# Designing a minibinder against a nucleotidyl transferase domain

Let's begin with a tryptophan. It sits on a helix of our target, a polymerase nucleotidyl transferase domain-containing protein from Pseudomonadota, with a leucine nearby and charged residues around it. Facing it is a helical binder of 94 residues. Nothing here has been made or tested: all structures and outcomes are computed predictions.

The target: MHLSIAQARDALAALCRRHHIERLEVFGSAARGDDFKPQSDADLLVSFEPGYRVGLDEWDAARRDFEALLGRRVDLVQAGAVRNPFVLRQIERERELLYAA

The starting binder: SKEEIRKELKEKLEEFIEYAEEEVEEYHKRTKKPFKDIKPLIRFLENMFNKKMFEVVEKIIEKDPSLREEVNELVLEIDKELNKYVRYIIKKFQ

A model of the two together, with the target as the first chain:
């Protein structure tokens, strides 16, 4: 896991509580830590609290807060919503836990 | 039958398309902002549809597990249609 992500754990946890996220994970270059450049997107895998209704406003607000915190673009992906088998295999190899309620 | 399942999944896609257009239009109207980056919109639309799709697919497979391969094939067909719709939405509100 890249140091800039690891150092942000407590602040990320606070954002997760604010946005009704029960589980947050990182994957991609930010999880690998060896190919995470200043311009790289942070790939985040989210699970929202059961019963929390997520529309476009809620999704975009969470994404913007994560971007502001990390100082970079965030690619926000909901857990269980990925059907592409190549992407699923990538996530399963790389995923690392950041927050769990 | 396979054709009945295809019809049901297509009906769910059509319902989603109507919902999605309303959601994106309302967001654009409230915020007065064009989408500068289409990637978050694509992710939102994919996540919302897959959530609805999971409900239908799991019920079908629970009732008849032998349909798993046929249902998976139909999901791939529907996913291609979703991709065409996503491109349409992007052009409309970009």
């Amino acid at each position: 896991m890249h140091l800039s992500i690891a150092q942000a754990r407590d602040a990320l946890a606070a954002l997760c509580r604010r946005h009704h996220i029960e589980r947050l994970e990182v994957f991609g270059s930010a999880a690998r830590g060896d190919d995470f450049k200043p311009q790289s997107d942070a790939d985040l895998l989210v699970s929202f609290e059961p019963g929390y209704r997520v529309g476009l406003d809620e999704w975009d607000a969470a994404r913007r807060d994560f971007e502001a915190l990390l100082g970079r673009r965030v690619d926000l992906v909901q857990a269980g919503a990925v059907r592409n088998p190549f992407v699923l295999r990538q996530i399963e190899r790389e995923r690392e836990l950041l927050y769990a309620a | 039958s396979k054709e009945e399942i295809r019809k049901e999944l297509k009906e769910k896609l059509e319902e989603f398309i109507e919902y999605a257009e309303e959601e994106v239009e309302e967001y654009h109207k409230r915020t007065k902002k064009p989408f500068k980056d289409i990637k978050p919109l694509i992710r939102f639309l994919e996540n919302m549809f897959n959530k609805k799709m999971f409900e239908v697919v799991e019920k079908i497979i629970e009732k008849d597990p032998s349909l798993r391969e046929e249902v998976n094939e139909l999901v791939l067909e529907i996913d291609k249609e979703l991709n065409k719709y996503v491109r349409y939405i992007i052009k409309k509100f970009q």

That tryptophan is the target's W59. The binder's second helix lies across it, while its first helix meets target L56, D57 and D60. Each candidate carries swaps in the best binder so far, which we call the parent.

## 1. F44W

Binder F44, on the second helix, rests against target G55, L56 and W59. With tryptophan here, the modelled interface improves, and we have a new parent. W44 keeps that packing and hydrogen-bonds to the backbone of target V54 and G55, probably gaining from the ring NH that phenylalanine lacks.

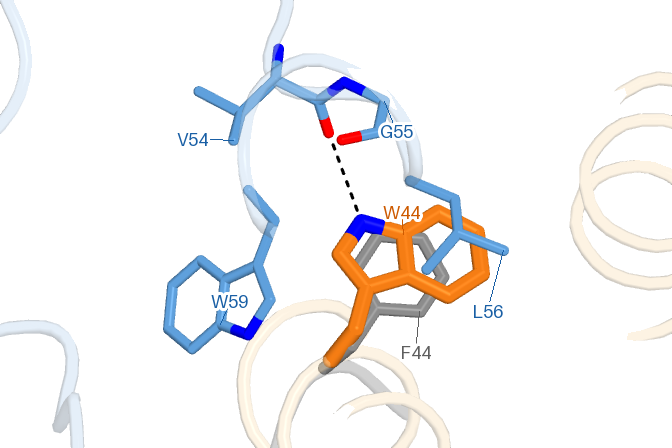
F44W beside target V54, G55, L56 and W59, with the old side chain gray, the new one orange and target residues blue. Dashes in these pictures mark polar contacts in a single prediction; the text goes by what most predictions agree on, which may be fewer bonds.

## 2. V75L

On the third helix, binder V75 only grazes target R83. Leucine leaves predicted binding about the same, so the parent stays. It too just brushes R83, suggesting a peripheral position.

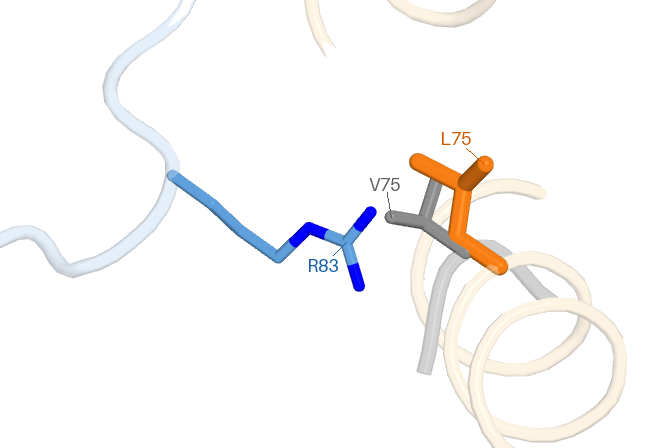
V75L with target R83.

## 3. E26K

Binder E26, on the first helix, has no lasting contact with the target. The lysine candidate is a better predicted binder and becomes the parent. K26 only skims target D57, while binder Y27 gains packing against target D60. Reversing the charge plausibly suits this acidic patch.

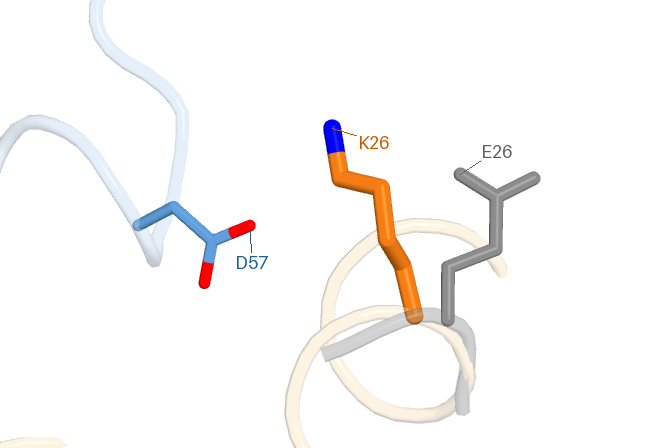
E26K with target D57.

## 4. M48K

Back on the second helix, binder M48 lies against target V54 and W59. Lysine is predicted to destabilize the complex severely, and we discard it. No reliable bound arrangement emerges, so we can only infer that a positive charge is costly beside these nonpolar groups.

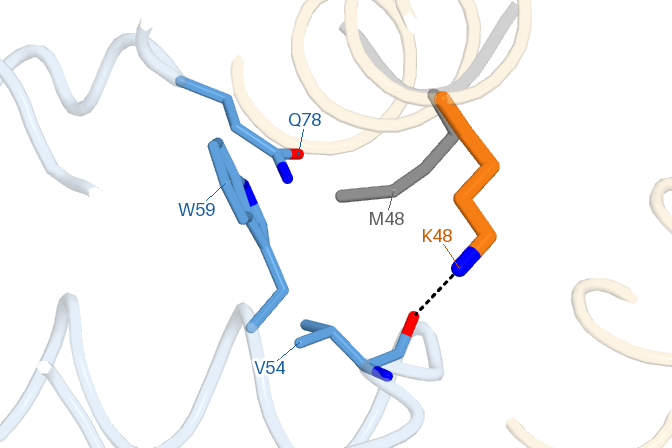
M48K with target V54, W59 and Q78.

## 5. K39R

In this parent, binder K39 on the second helix holds no steady contact. Arginine makes little difference to the modelled interface and is not kept. It leans on target R73, where repulsion between like charges may cancel the added packing.

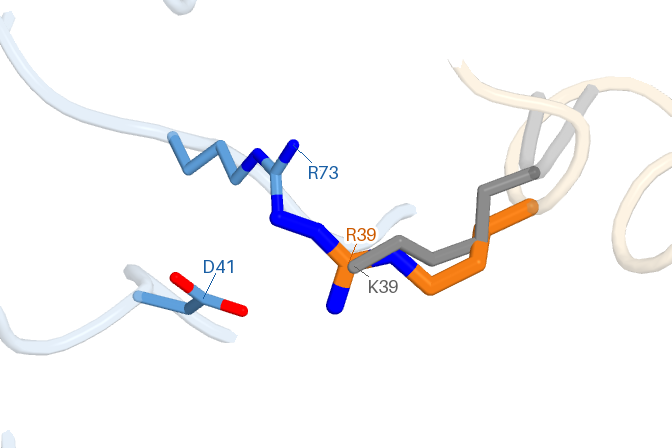
K39R with target D41 and R73.

## 6. E23P

Binder E23, on the first helix, hydrogen-bonds to the backbone of target L56 and sits near the like-charged E58. With proline the modelled interface deteriorates, so the parent stands. P23 touches L56 but cannot make that bond, and binder Y27 loses hold of target D60. Proline may also distort the helix.

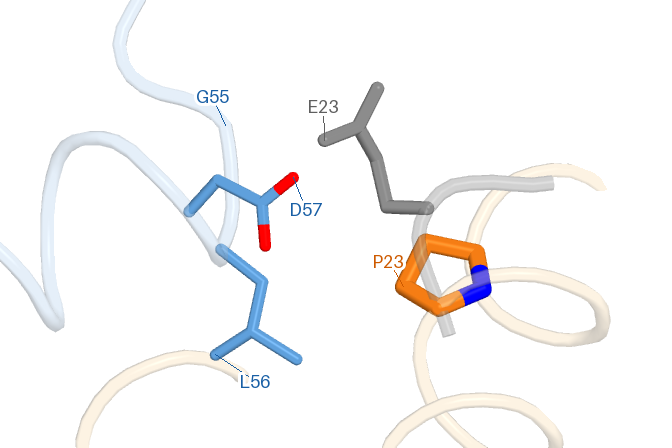
E23P with target G55, L56 and D57.

## 7. K26M and N50F

Binder K26 skims target D57. Binder N50, on the second helix, rests on target A81 and hydrogen-bonds to its backbone. Swapping both gives a poorer predicted binder, which we drop. M26 finds no steady partner, and F50 lies against target A81 and R83 without the hydrogen bond. Either swap could be responsible.

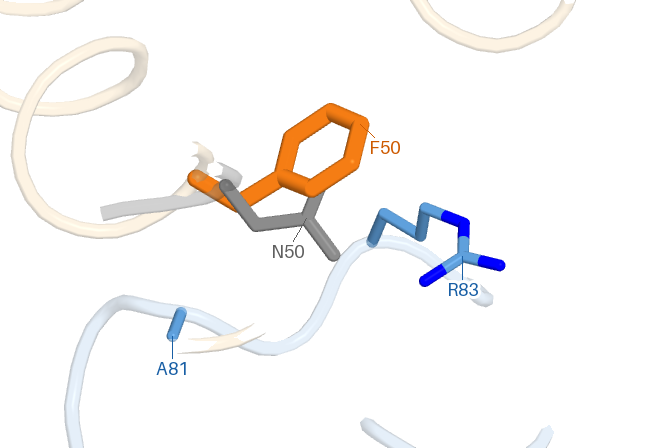
N50F with target A81 and R83.

## 8. W44V

Binder W44 packs against target G55, L56 and W59 and bonds to the backbone of V54 and G55. Valine makes a far poorer predicted binder, and tryptophan stays. The candidate has no dependable pose; presumably valine is too small for the space, and it offers no side-chain hydrogen bond.

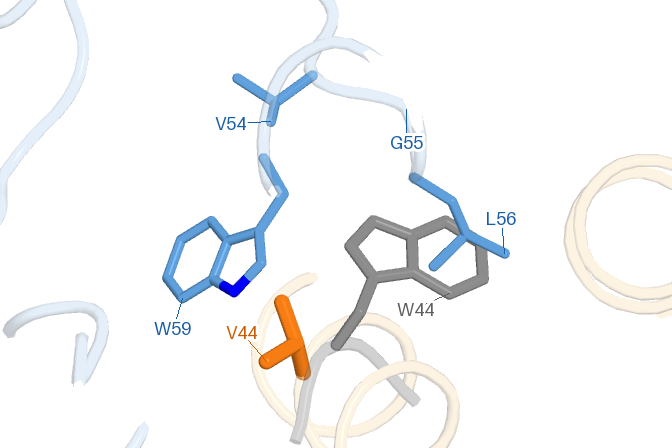
W44V with target V54, G55, L56 and W59.

## 9. Y19Q and N50E

Binder Y19, on the first helix, lies against target R53 and bonds to the backbone of V54, while binder N50 holds target A81. The modelled interface deteriorates sharply with this pair, and neither swap is kept. Q19 loses steady contact. E50 touches target A81 and R83 but lacks the amide donor for the backbone bond. Both losses may matter, and we cannot separate them.

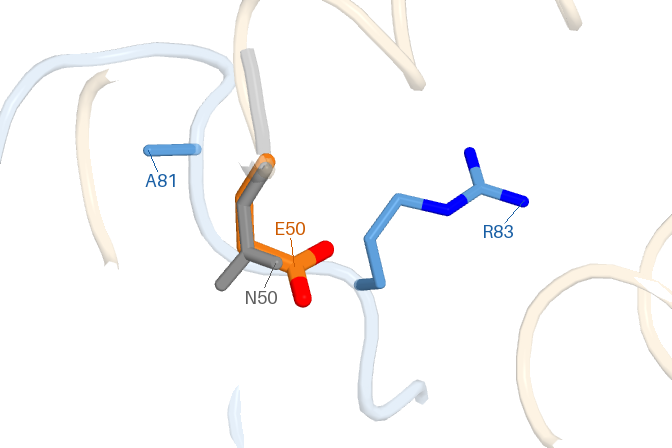
N50E with target A81 and R83.

## 10. F54G

Binder F54, on the second helix, covers the target loop from G80 to R83. Removing its side chain is predicted to stabilize the complex, giving our next parent. G54 makes no steady contact, but binder N50 gains a hydrogen bond to target R83, and binder M48 reaches target Q78. Perhaps the bulky ring was keeping its neighbours from settling.

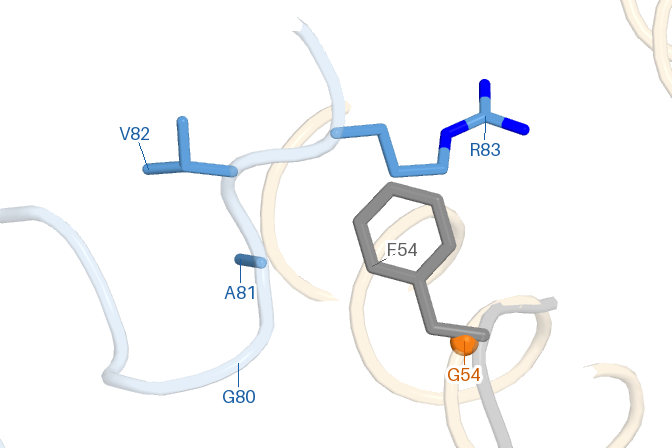
F54G with target G80, A81, V82 and R83.

## 11. E23N

Binder E23 now touches target G55 as well as bonding to L56 and lying near E58. Asparagine is about as good a predicted binder, so we keep the parent. N23 retains the bond to the L56 backbone, which suggests that this bond matters more than the charge.

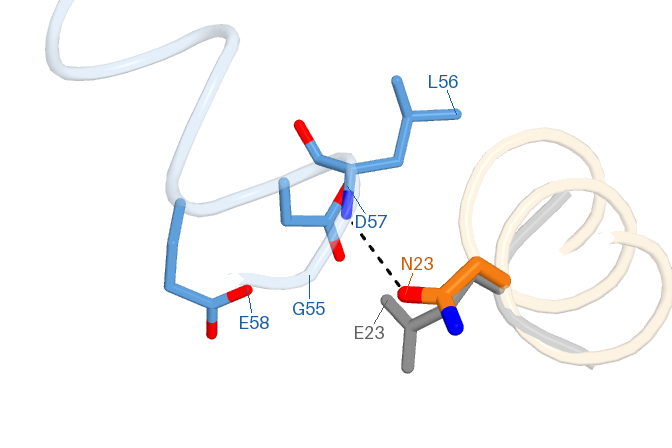
E23N with target G55, L56, D57 and E58.

## 12. M48Q

Binder M48 now nestles against target V54, W59 and Q78. With glutamine, predicted binding is essentially unchanged, and the parent remains. Q48 trades that packing for a hydrogen bond to Q78. Apparently a neutral polar group is acceptable where lysine was not.

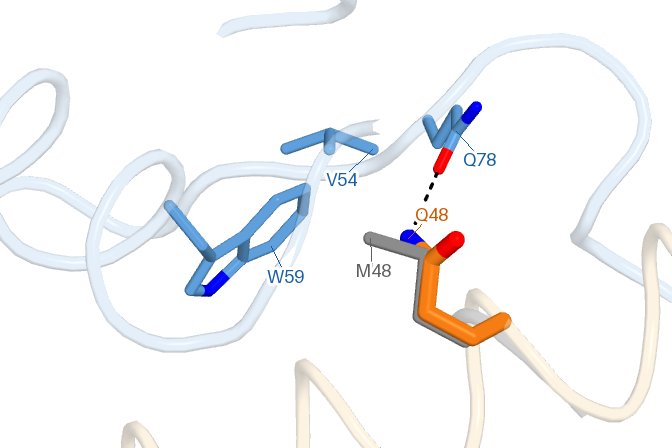
M48Q with target V54, W59 and Q78.

## 13. R43S and K51V

On the second helix, binder R43 forms a salt bridge with target D75. Binder K51 rests on target Q78 and A81 and bonds to the backbone of A79. Together the swaps improve the modelled interface, and both go forward. S43 hydrogen-bonds to target W59, V51 keeps the packing, and binder N47 regains packing on target Q78. Shorter side chains may seat the helix better, though neither swap can claim the credit alone.

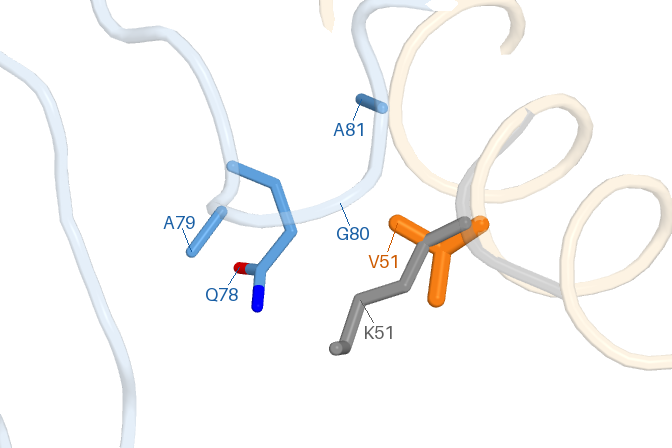
K51V with target Q78, A79, G80 and A81.

## 14. N50G

Binder N50 rests on target A81 and hydrogen-bonds to both its backbone and R83. Glycine is predicted to destabilize the complex, so asparagine stays. G50 merely brushes the loop, and binder Y19 and E23 also lose their bonds to the target backbone. This single swap suggests that the amide helps anchor the binder.

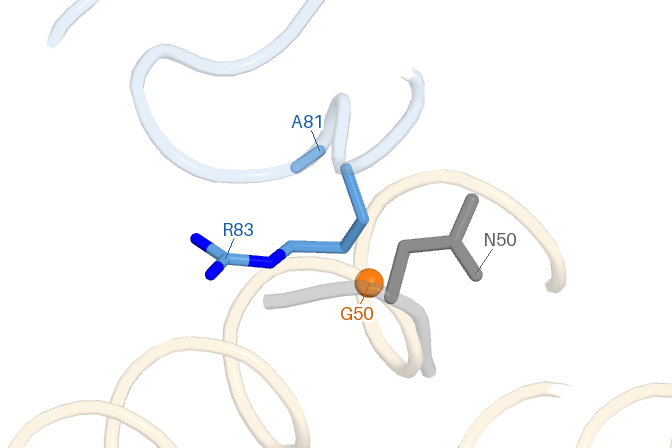
N50G with target A81 and R83.

## 15. W44Y

We return to binder W44, with its packing on target G55, L56 and W59 and its backbone bonds. Tyrosine yields a much poorer predicted binder and is set aside. Y44 keeps the packing, but the bonds to target V54 and G55 disappear, as do those from binder Y19 and E23. Its hydroxyl seems badly placed to stand in for the tryptophan NH.

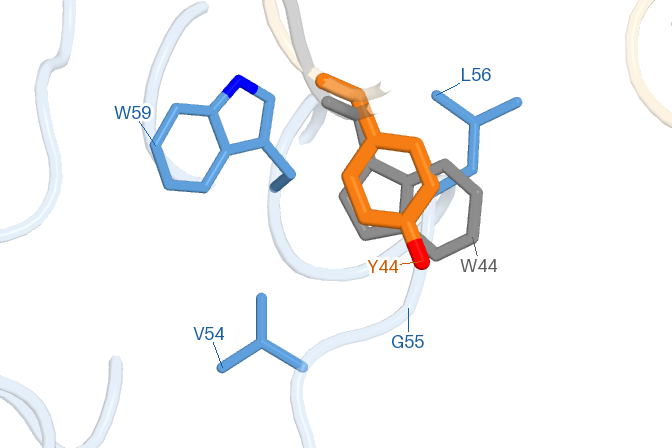
W44Y with target V54, G55, L56 and W59.

## 16. L41I and M48Q

Binder L41, on the second helix, touches target L56, and binder M48 lies against target V54, W59 and Q78. The pair is predicted to stabilize the complex, and we keep both. I41 still touches L56, and Q48 bonds to Q78. Since M48Q alone was neutral in an earlier parent, isoleucine or the combination may be responsible, but the contacts do not show why.

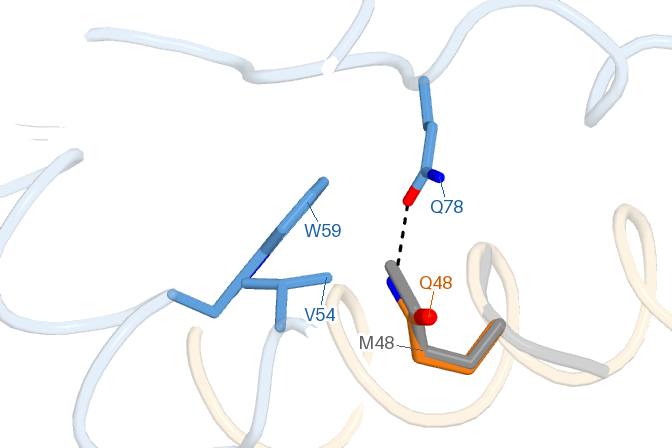
M48Q with target V54, W59 and Q78.

## What this target wants

That last candidate is the best overall, carrying E26K, L41I, R43S, F44W, M48Q, K51V and F54G. It is a far better predicted binder than the starting design, and its interface is modelled with confidence.

The final binder: SKEEIRKELKEKLEEFIEYAEEEVEKYHKRTKKPFKDIKPIISWLENQFNVKMGEVVEKIIEKDPSLREEVNELVLEIDKELNKYVRYIIKKFQ

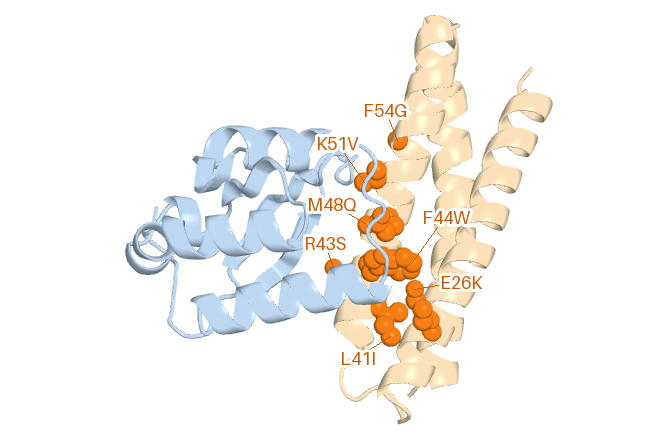
The final complex, with the target pale blue, the binder pale orange and side chains that differ from the start as orange spheres.

Above all, the predictions favor tryptophan at binder position 44, packing against target G55, L56 and W59 while bonding to the backbone beside them. Around it, binder I41 touches target L56, S43 bonds to W59, and N47, Q48 and V51 meet Q78. Position 48 accepts methionine or glutamine.

At one flank, the models favor asparagine at binder 50, bonding to target A81 and R83, and glycine over phenylalanine at 54. At the other, they favor a hydrogen-bonding side chain at binder 23 for the target's L56 backbone, and lysine over glutamate at 26. Binder Y27 and R30 hold target D60 and D57, though neither was varied.

The predictions argue against valine or tyrosine at binder 44, lysine at 48, proline at 23 and glycine at 50. Across this site, they tend to favor side chains that pair with the target's exposed backbone, and extra bulk alone offers no dependable gain.